# Reading the interface of a minibinder against sporulation initiation phosphotransferase F

The starting design was a helical minibinder of 65 residues that laid two helices against a largely helical patch of sporulation initiation phosphotransferase F from Oceanobacillus.

Target sequence: MTQSILIVDDQIGIRMLLQEVFQTAGYRTSLAKNGKEAVEHLSESPCDLVVLDYHIPVYNGKAVMQKIKQMRVEAKTIIITGLPEVAKQELGENLPEEIISKPFNVAKLCHVVEEILKKNE

Starting binder: FYKMVKDHLYRRLRRIAEDPGLHDKFREAYENLYPVYRSVRDPEEKRNFKTFMEKLSVIKRVVDN

A model of the two together, with the target as the first chain:
């Protein structure tokens, strides 16, 4: 039972880091550098968790969250943002499982991921 | 934060830096990682990540020259 994580971040260093972290923790990973790629991935393949930078180009994090809801994608979501209070306000009732502030702690992120994916079972 | 993670990431970034056409990608990746390093709270983990960033900085000086 290998769970999969979609990593959505326009910063190549963060995508590479999180891929290594999650793969080392035993998850499968897919990468998207913007919201359009994220939505394309989700429409083609199911995943268990989306780790989403809120402020990404082309299709911002709010738009991605709206598309996930519209498409009835069952993936859980974590949002990473420098302004958690603003993101929470903008999302309204369409909230992710967790919102994590930037800059983030990798160990905390891994713990949150593990907690969320345990609940999926 | 684990030795294996840092070793694998270092090798990938070193290979990127060996290609002059990819030097901009190396510089961007390096810059993206610095705020993450600053966010590490655990002293041992921070020391290990600092060593990792220092190894990358040696490569960055070569890329920049």
């Amino acid at each position: 039972m290998t769970q999969s994580i979609l990593i959505v971040d326009d910063q190549i260093g963060i995508r590479m880091l999180l891929q290594e972290v999650f793969q080392t923790a035993g998850y499968r990973t897919s990468l998207a550098k913007n919201g359009k790629e994220a939505v394309e991935h989700l429409s083609e393949s199911p995943c268990d968790l989306v780790v989403l930078d809120y402020h990404i180009p082309v299709y911002n994090g709010k738009a991605v969250m709206q598309k996930i809801k519209q498409m009835r994608v069952e993936a859980k979501t974590i949002i990473i943002t420098g302004l958690p209070e603003v993101a929470k306000q903008e999302l309204g009732e369409n909230l992710p499982e967790e919102i994590i502030s930037k800059p983030f702690n990798v160990a905390k992120l891994c713990h949150v991921v593990e907690e969320i994916l345990k609940k999926n079972e | 934060f684990y030795k294996m993670v840092k070793d694998h990431l270092y090798r990938r970034l070193r290979r990127i830096a060996e290609d002059p056409g990819l030097h901009d990608k190396f510089r961007e990746a390096y810059e993206n990682l610095y705020p993450v390093y600053r966010s590490v709270r655990d002293p041992e983990e921070k020391r290990n990540f600092k060593t990792f960033m220092e190894k990358l900085s040696v490569i960055k000086r070569v890329v920049d020259n």

The binder's first helix ran along target Met16, Leu17, Glu20, Val21 and Thr24. Its second reached from target Ile12, across Leu17, to the loop carrying Pro103 and Phe104.

Every structure and effect on binding described here came from computation, not experiment. Each mutant carried substitutions in the binder and was compared with the baseline, the best design up to that point.

## 1. Phe1 to Ser and Arg12 to Met

Introduced together, Phe1 to Ser and Arg12 to Met were a large setback for predicted binding. Phe1 had rested against target Val21 and Cys110, while Arg12 had touched target Met16, hydrogen-bonded to Gln19 and formed a salt bridge with Glu20. Without the ring and the charge, the mutant could not be placed reliably.

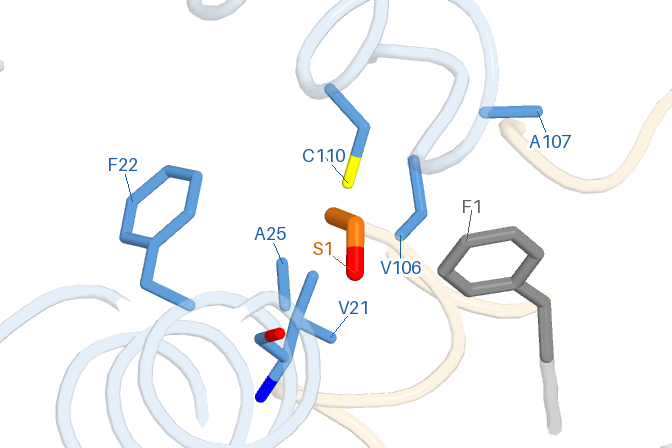
Phe1 to Ser, overlaid on the baseline pose near target Val21 and Cys110, with the old side chain gray, the new one orange and target residues blue. Dashes in these pictures mark polar contacts in a single prediction; only those that persist from model to model count as bonds in the text.

## 2. Phe1 to Val

Phe1 to Val alone sharply weakened modeled binding and left no dependable pose. Valine is also hydrophobic, so the binder's first residue probably needed the ring's reach to cover target Val21 and Cys110.

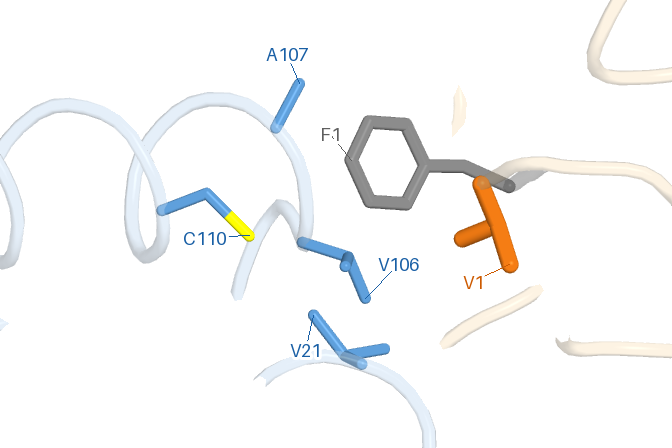
Phe1 to Val beside target Val21, Val106 and Cys110.

## 3. Phe1 to Val and Arg12 to Leu

The prediction for Phe1 to Val with Arg12 to Leu was a steep drop in affinity. The binder's placement became uncertain. Leucine could not reproduce arginine's polar bonds to target Gln19 and Glu20, but the valine had been damaging by itself, so leucine's cost remained unknown.

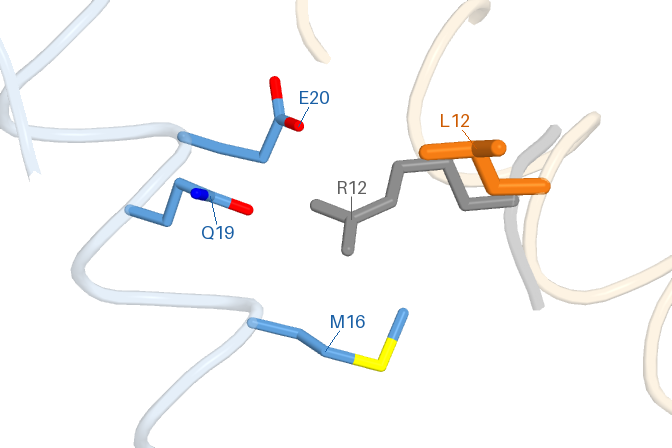
Arg12 to Leu, overlaid on the baseline pose near target Met16, Gln19 and Glu20.

## 4. Arg12 to Tyr and Ser39 to Tyr

This model combined Arg12 to Tyr with Ser39 to Tyr, and binding appeared severely impaired. Ser39, on the second helix, had touched target Pro103 and hydrogen-bonded to the Phe104 backbone. No convincing pose emerged, perhaps because a ring crowded that loop, or because position 12 lost its charge.

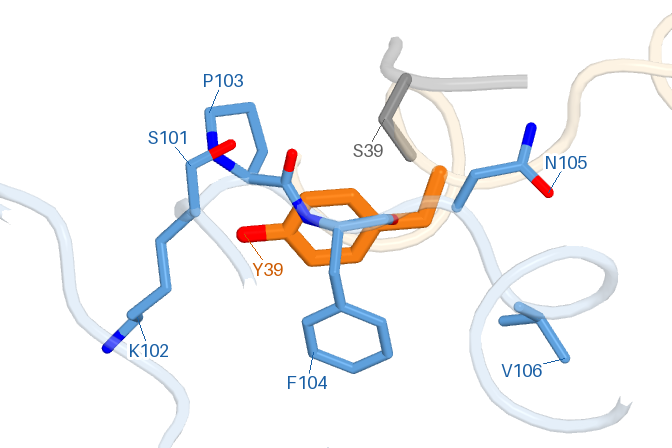
Ser39 to Tyr, overlaid on the baseline pose near target Pro103 and Phe104.

## 5. Val36 to Phe

Introduced into the second helix, Val36 to Phe was a large improvement for predicted binding. Valine had met target Leu17 and Phe104. The ring kept both and added Ile14 and Val106, apparently filling a hydrophobic hollow more completely. Binder Glu45 also gained a hydrogen bond to target Asn105, although binder Ser39 lost its bond to the target backbone. This mutant became the baseline.

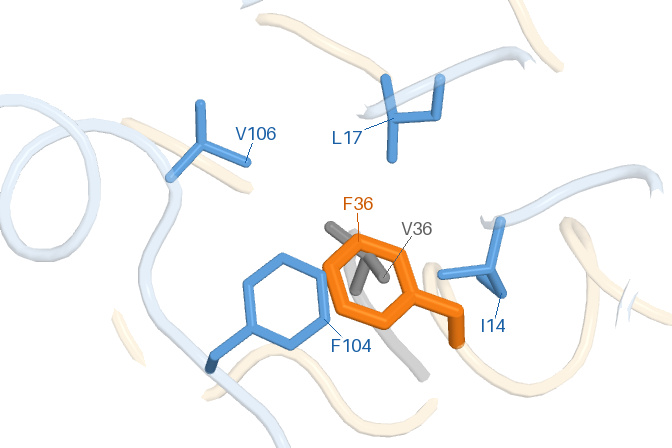
Val36 to Phe among target Ile14, Leu17, Phe104 and Val106.

## 6. Leu13 to Asn and Leu33 to Phe

Leu13 to Asn with Leu33 to Phe greatly weakened computed binding. Leu13 had leaned on target Met16, and Leu33 on target Gly13 and Leu17. The pose became unreliable, which could reflect added polarity at the first site, added bulk at the second, or both.

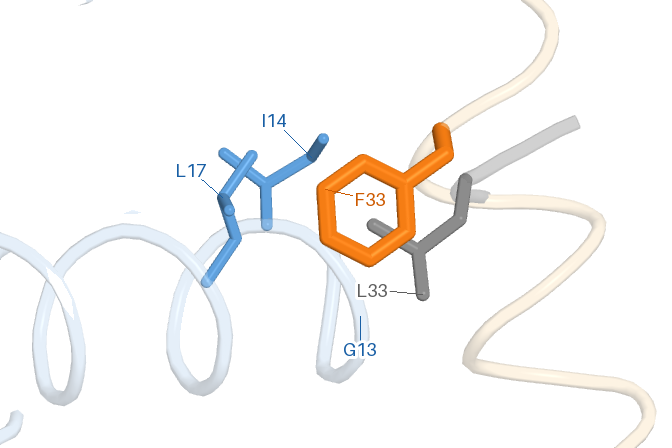
Leu33 to Phe, overlaid on the baseline pose near target Gly13 and Leu17.

## 7. Glu28 to Ser and Ala29 to Met

Glu28 to Ser with Ala29 to Met was predicted to be strongly affinity-reducing. Serine kept little of glutamate's contact with target Ile12. Methionine pressed against target Ile12, Gly13 and Met16, where alanine had only grazed the first two. Binder Leu13 and Ile16 lost their hold on Met16, suggesting that the new contacts displaced useful ones.

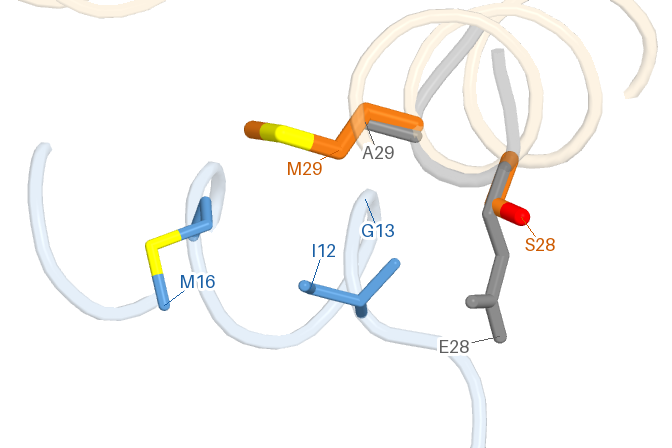
Glu28 to Ser and Ala29 to Met beside target Ile12, Gly13 and Met16.

## 8. Tyr2 to Leu and Asp42 to Asn

Modeled together, Tyr2 to Leu and Asp42 to Asn appeared to impair binding greatly. Leucine retained tyrosine's contact with target Val106 but lost the packing and backbone hydrogen bond at Ala107. In a binder loop, residue 42 lost its faint contact with target Asn105. Third-helix residues Glu45 and Phe49 shed contacts too, and neither substitution could be singled out.

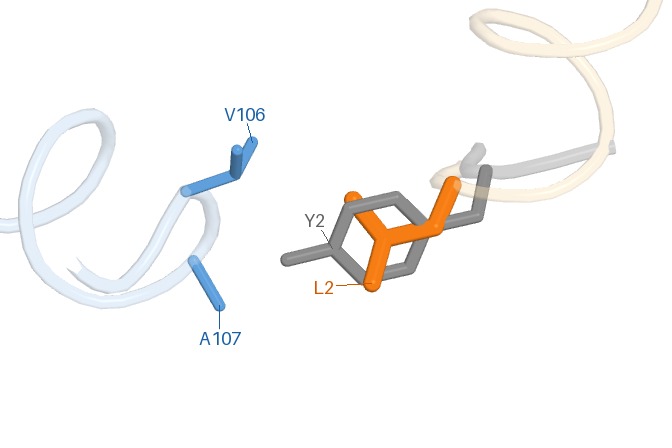
Tyr2 to Leu beside target Val106 and Ala107.

## 9. Leu33 to Phe

Introduced alone, Leu33 to Phe was a setback for predicted binding. The ring still met target Gly13 but missed Leu17, and binder Glu45 lost its hydrogen bonds to target Asn105 and the Val106 backbone. The extra bulk may have shifted how the binder sat.

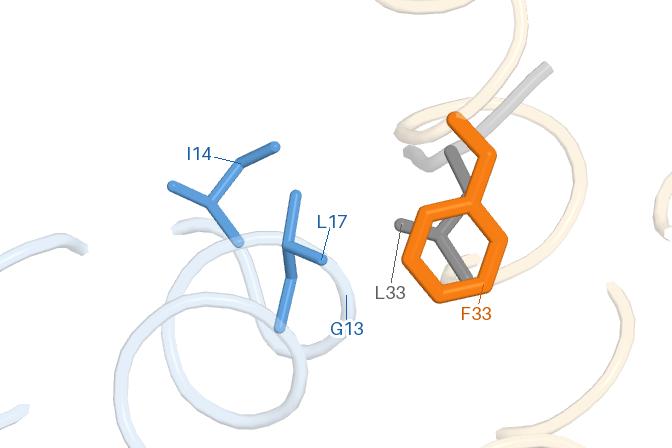
Leu33 to Phe beside target Gly13, Ile14 and Leu17.

## 10. Leu13 to Ile

Leu13 to Ile drastically weakened modeled binding, leaving no trustworthy pose. Isoleucine branches closer to the backbone than leucine, which may have suited the first helix or its fit against target Met16 poorly.

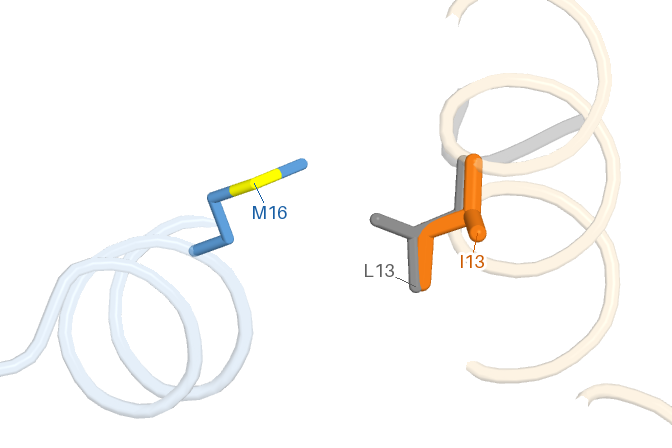
Leu13 to Ile, overlaid on the baseline pose near target Met16.

## 11. Leu13 to Phe

Leu13 to Phe was predicted to be roughly affinity-neutral. The ring preserved the contact with target Met16, suggesting that this site accepted hydrophobic side chains that branch farther from the backbone. The baseline kept leucine.

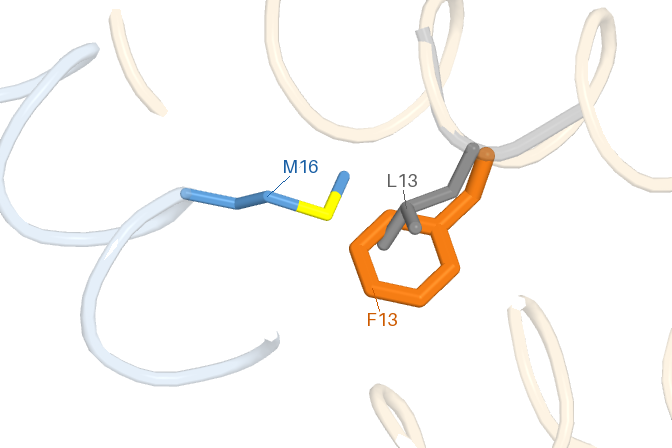
Leu13 to Phe beside target Met16.

## 12. Ala29 to Ser

The substitution modeled here was Ala29 to Ser, and it appeared to impair binding severely. Alanine had only brushed target Ile12 and Gly13, so contacts hardly explained why the pose became uncertain. Serine's polarity or weaker preference for helices may have mattered.

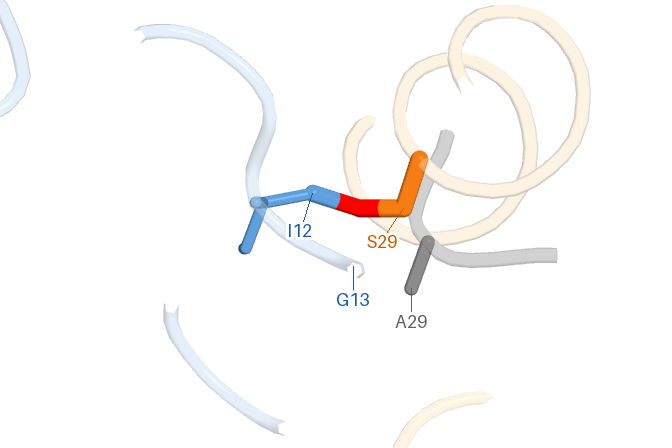
Ala29 to Ser beside target Ile12 and Gly13.

## 13. His8 to Tyr and Glu45 to Ala

Introduced as a pair, His8 to Tyr and Glu45 to Ala were a major setback for computed binding, with no reliable placement. His8 had hydrogen-bonded to target Glu20, and Glu45 to target Asn105 and the Val106 backbone. Alanine's side chain cannot form such bonds, though either substitution could have been responsible.

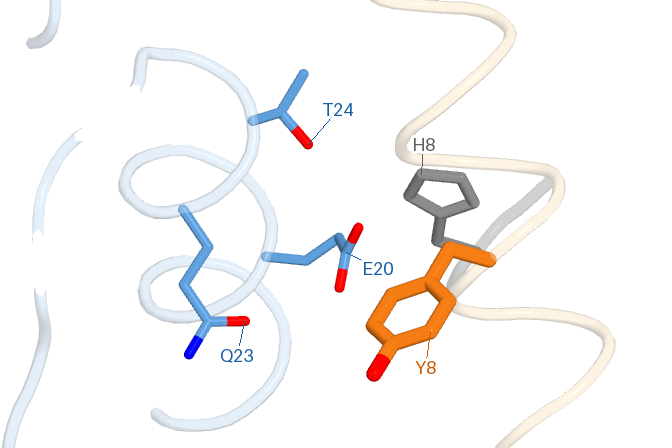
His8 to Tyr, overlaid on the baseline pose near target Glu20 and Thr24.

## 14. Leu9 to Tyr and Ala29 to Lys

Leu9 to Tyr with Ala29 to Lys sharply weakened predicted binding and left the pose in doubt. Leu9 had nestled against target Met16 and Leu17, with binder Ala29 near target Ile12. A larger ring and a long, charged chain were plausibly hard to accommodate on this nonpolar surface.

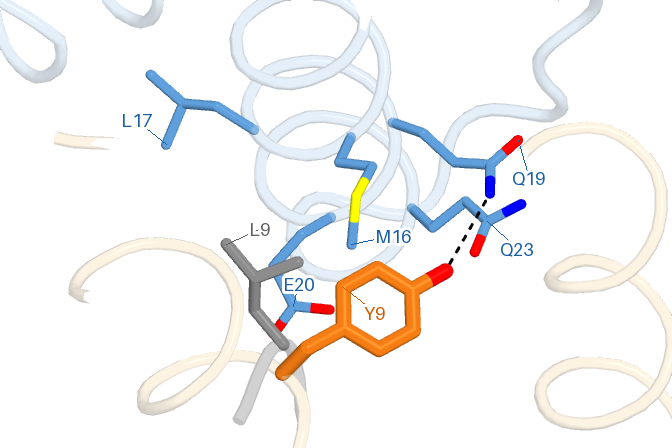
Leu9 to Tyr beside target Met16, Leu17 and Glu20.

## 15. His8 to Arg and Pro35 to Arg

His8 to Arg with Pro35 to Arg was predicted to be strongly affinity-enhancing. Position 8 traded its hydrogen bond to target Glu20 for one to Thr24. Arg35 just reached target Gln11, where proline had made no lasting contact.

These small changes explained little of the gain. Removing proline may have steadied the second helix, and positive charge near target Glu20 may have helped, but neither was tested alone. Both substitutions entered the baseline.

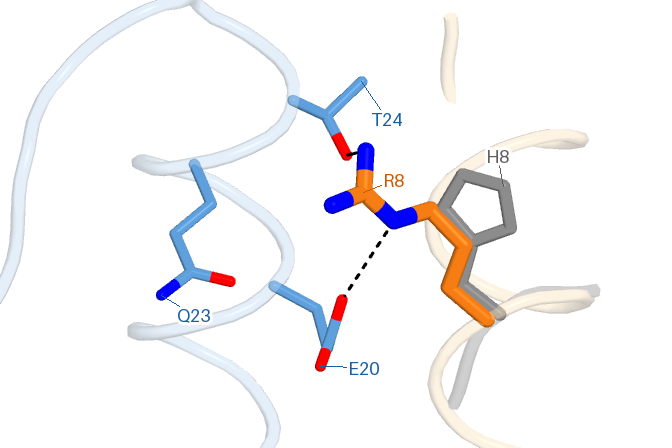
His8 to Arg beside target Glu20, Gln23 and Thr24.

## 16. Tyr2 to Leu and Lys6 to Leu

This model paired Tyr2 to Leu with Lys6 to Leu, and binding appeared enhanced. In the current baseline, neither original residue engaged the target consistently. Leu2 settled against target Val106, and Leu6 grazed target Leu17. Binder Glu45 gained packing and a hydrogen bond to the target's Ala107 backbone, while binder Phe36 lost contact with Val106.

Both substitutions were carried forward. Leu2 had also appeared in the much poorer mutant 8, so its partner substitution or the surrounding design probably mattered.

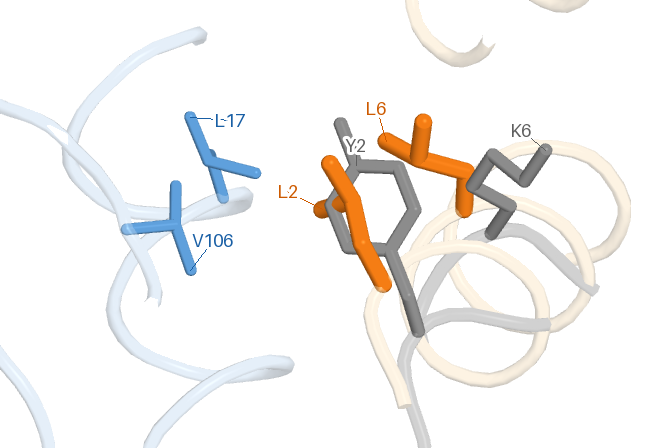
Tyr2 to Leu and Lys6 to Leu beside target Leu17 and Val106.

## 17. Leu13 to Ser and Glu45 to Arg

Introduced together, Leu13 to Ser and Glu45 to Arg were a large setback for modeled binding, and no credible pose remained. Serine offered target Met16 little hydrophobic surface. Arginine reversed the charge of a glutamate that had bonded to the backbone of target Val106 and Ala107. These begin a helix, where exposed amide groups generally favor acidic partners, so both changes may have hurt.

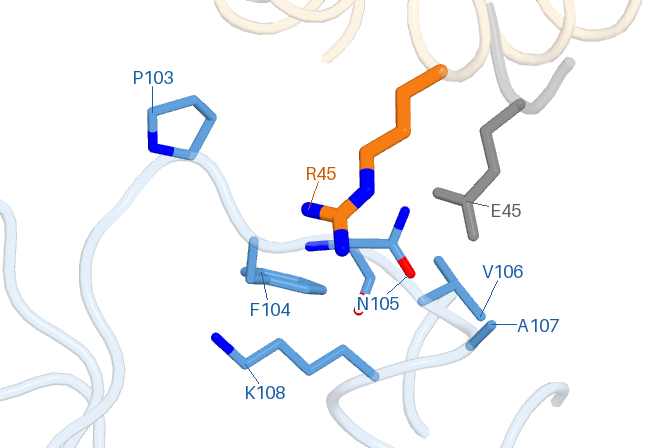
Glu45 to Arg, overlaid on the baseline pose near target Asn105, Val106 and Ala107.

## 18. Ala29 to Leu and Leu33 to Tyr

Ala29 to Leu with Leu33 to Tyr weakened predicted binding. Tyr33 hydrogen-bonded to the target's Gly13 backbone but gave up Leu17. Leu29 reached target Ile12 and Met16, while binder Leu13 and Ile16 lost Met16, echoing the exchange in mutant 7.

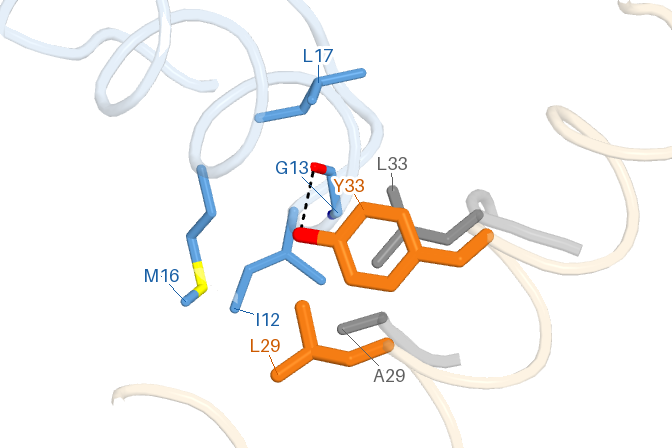
Ala29 to Leu and Leu33 to Tyr beside target Ile12, Gly13, Met16 and Leu17.

## The final design and the target's preferences

Mutant 16 was the best overall, with a confidently modeled interface and far better predicted binding than the start. It carried Tyr2 to Leu, Lys6 to Leu, His8 to Arg, Pro35 to Arg and Val36 to Phe.

Final binder: FLKMVLDRLYRRLRRIAEDPGLHDKFREAYENLYRFYRSVRDPEEKRNFKTFMEKLSVIKRVVDN

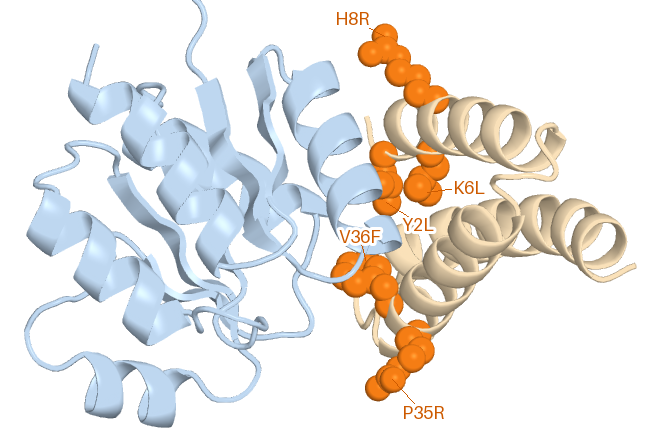
The final complex, with the target pale blue, the binder pale orange and the substituted side chains as orange spheres.

The predictions favored a closely fitted hydrophobic face. Binder Phe1 covered target Val21 and Cys110, binder Phe36 met target Ile14, Leu17 and Phe104, and leucines at 9 and 33 shared target Leu17. Position 13 accepted leucine or phenylalanine against target Met16, and position 29 did best as alanine.

Around that face, the favored designs kept binder Arg12 paired with target Glu20, and binder Glu45 against the target backbone at Val106 and Ala107. Arginines at 8 and 35 and leucines at 2 and 6 were supported only as pairs. The models argued against shrinking position 1, putting isoleucine or polar residues at 13, placing aromatic rings at 33, and gaining new contacts at the expense of established packing on target Met16 and Leu17.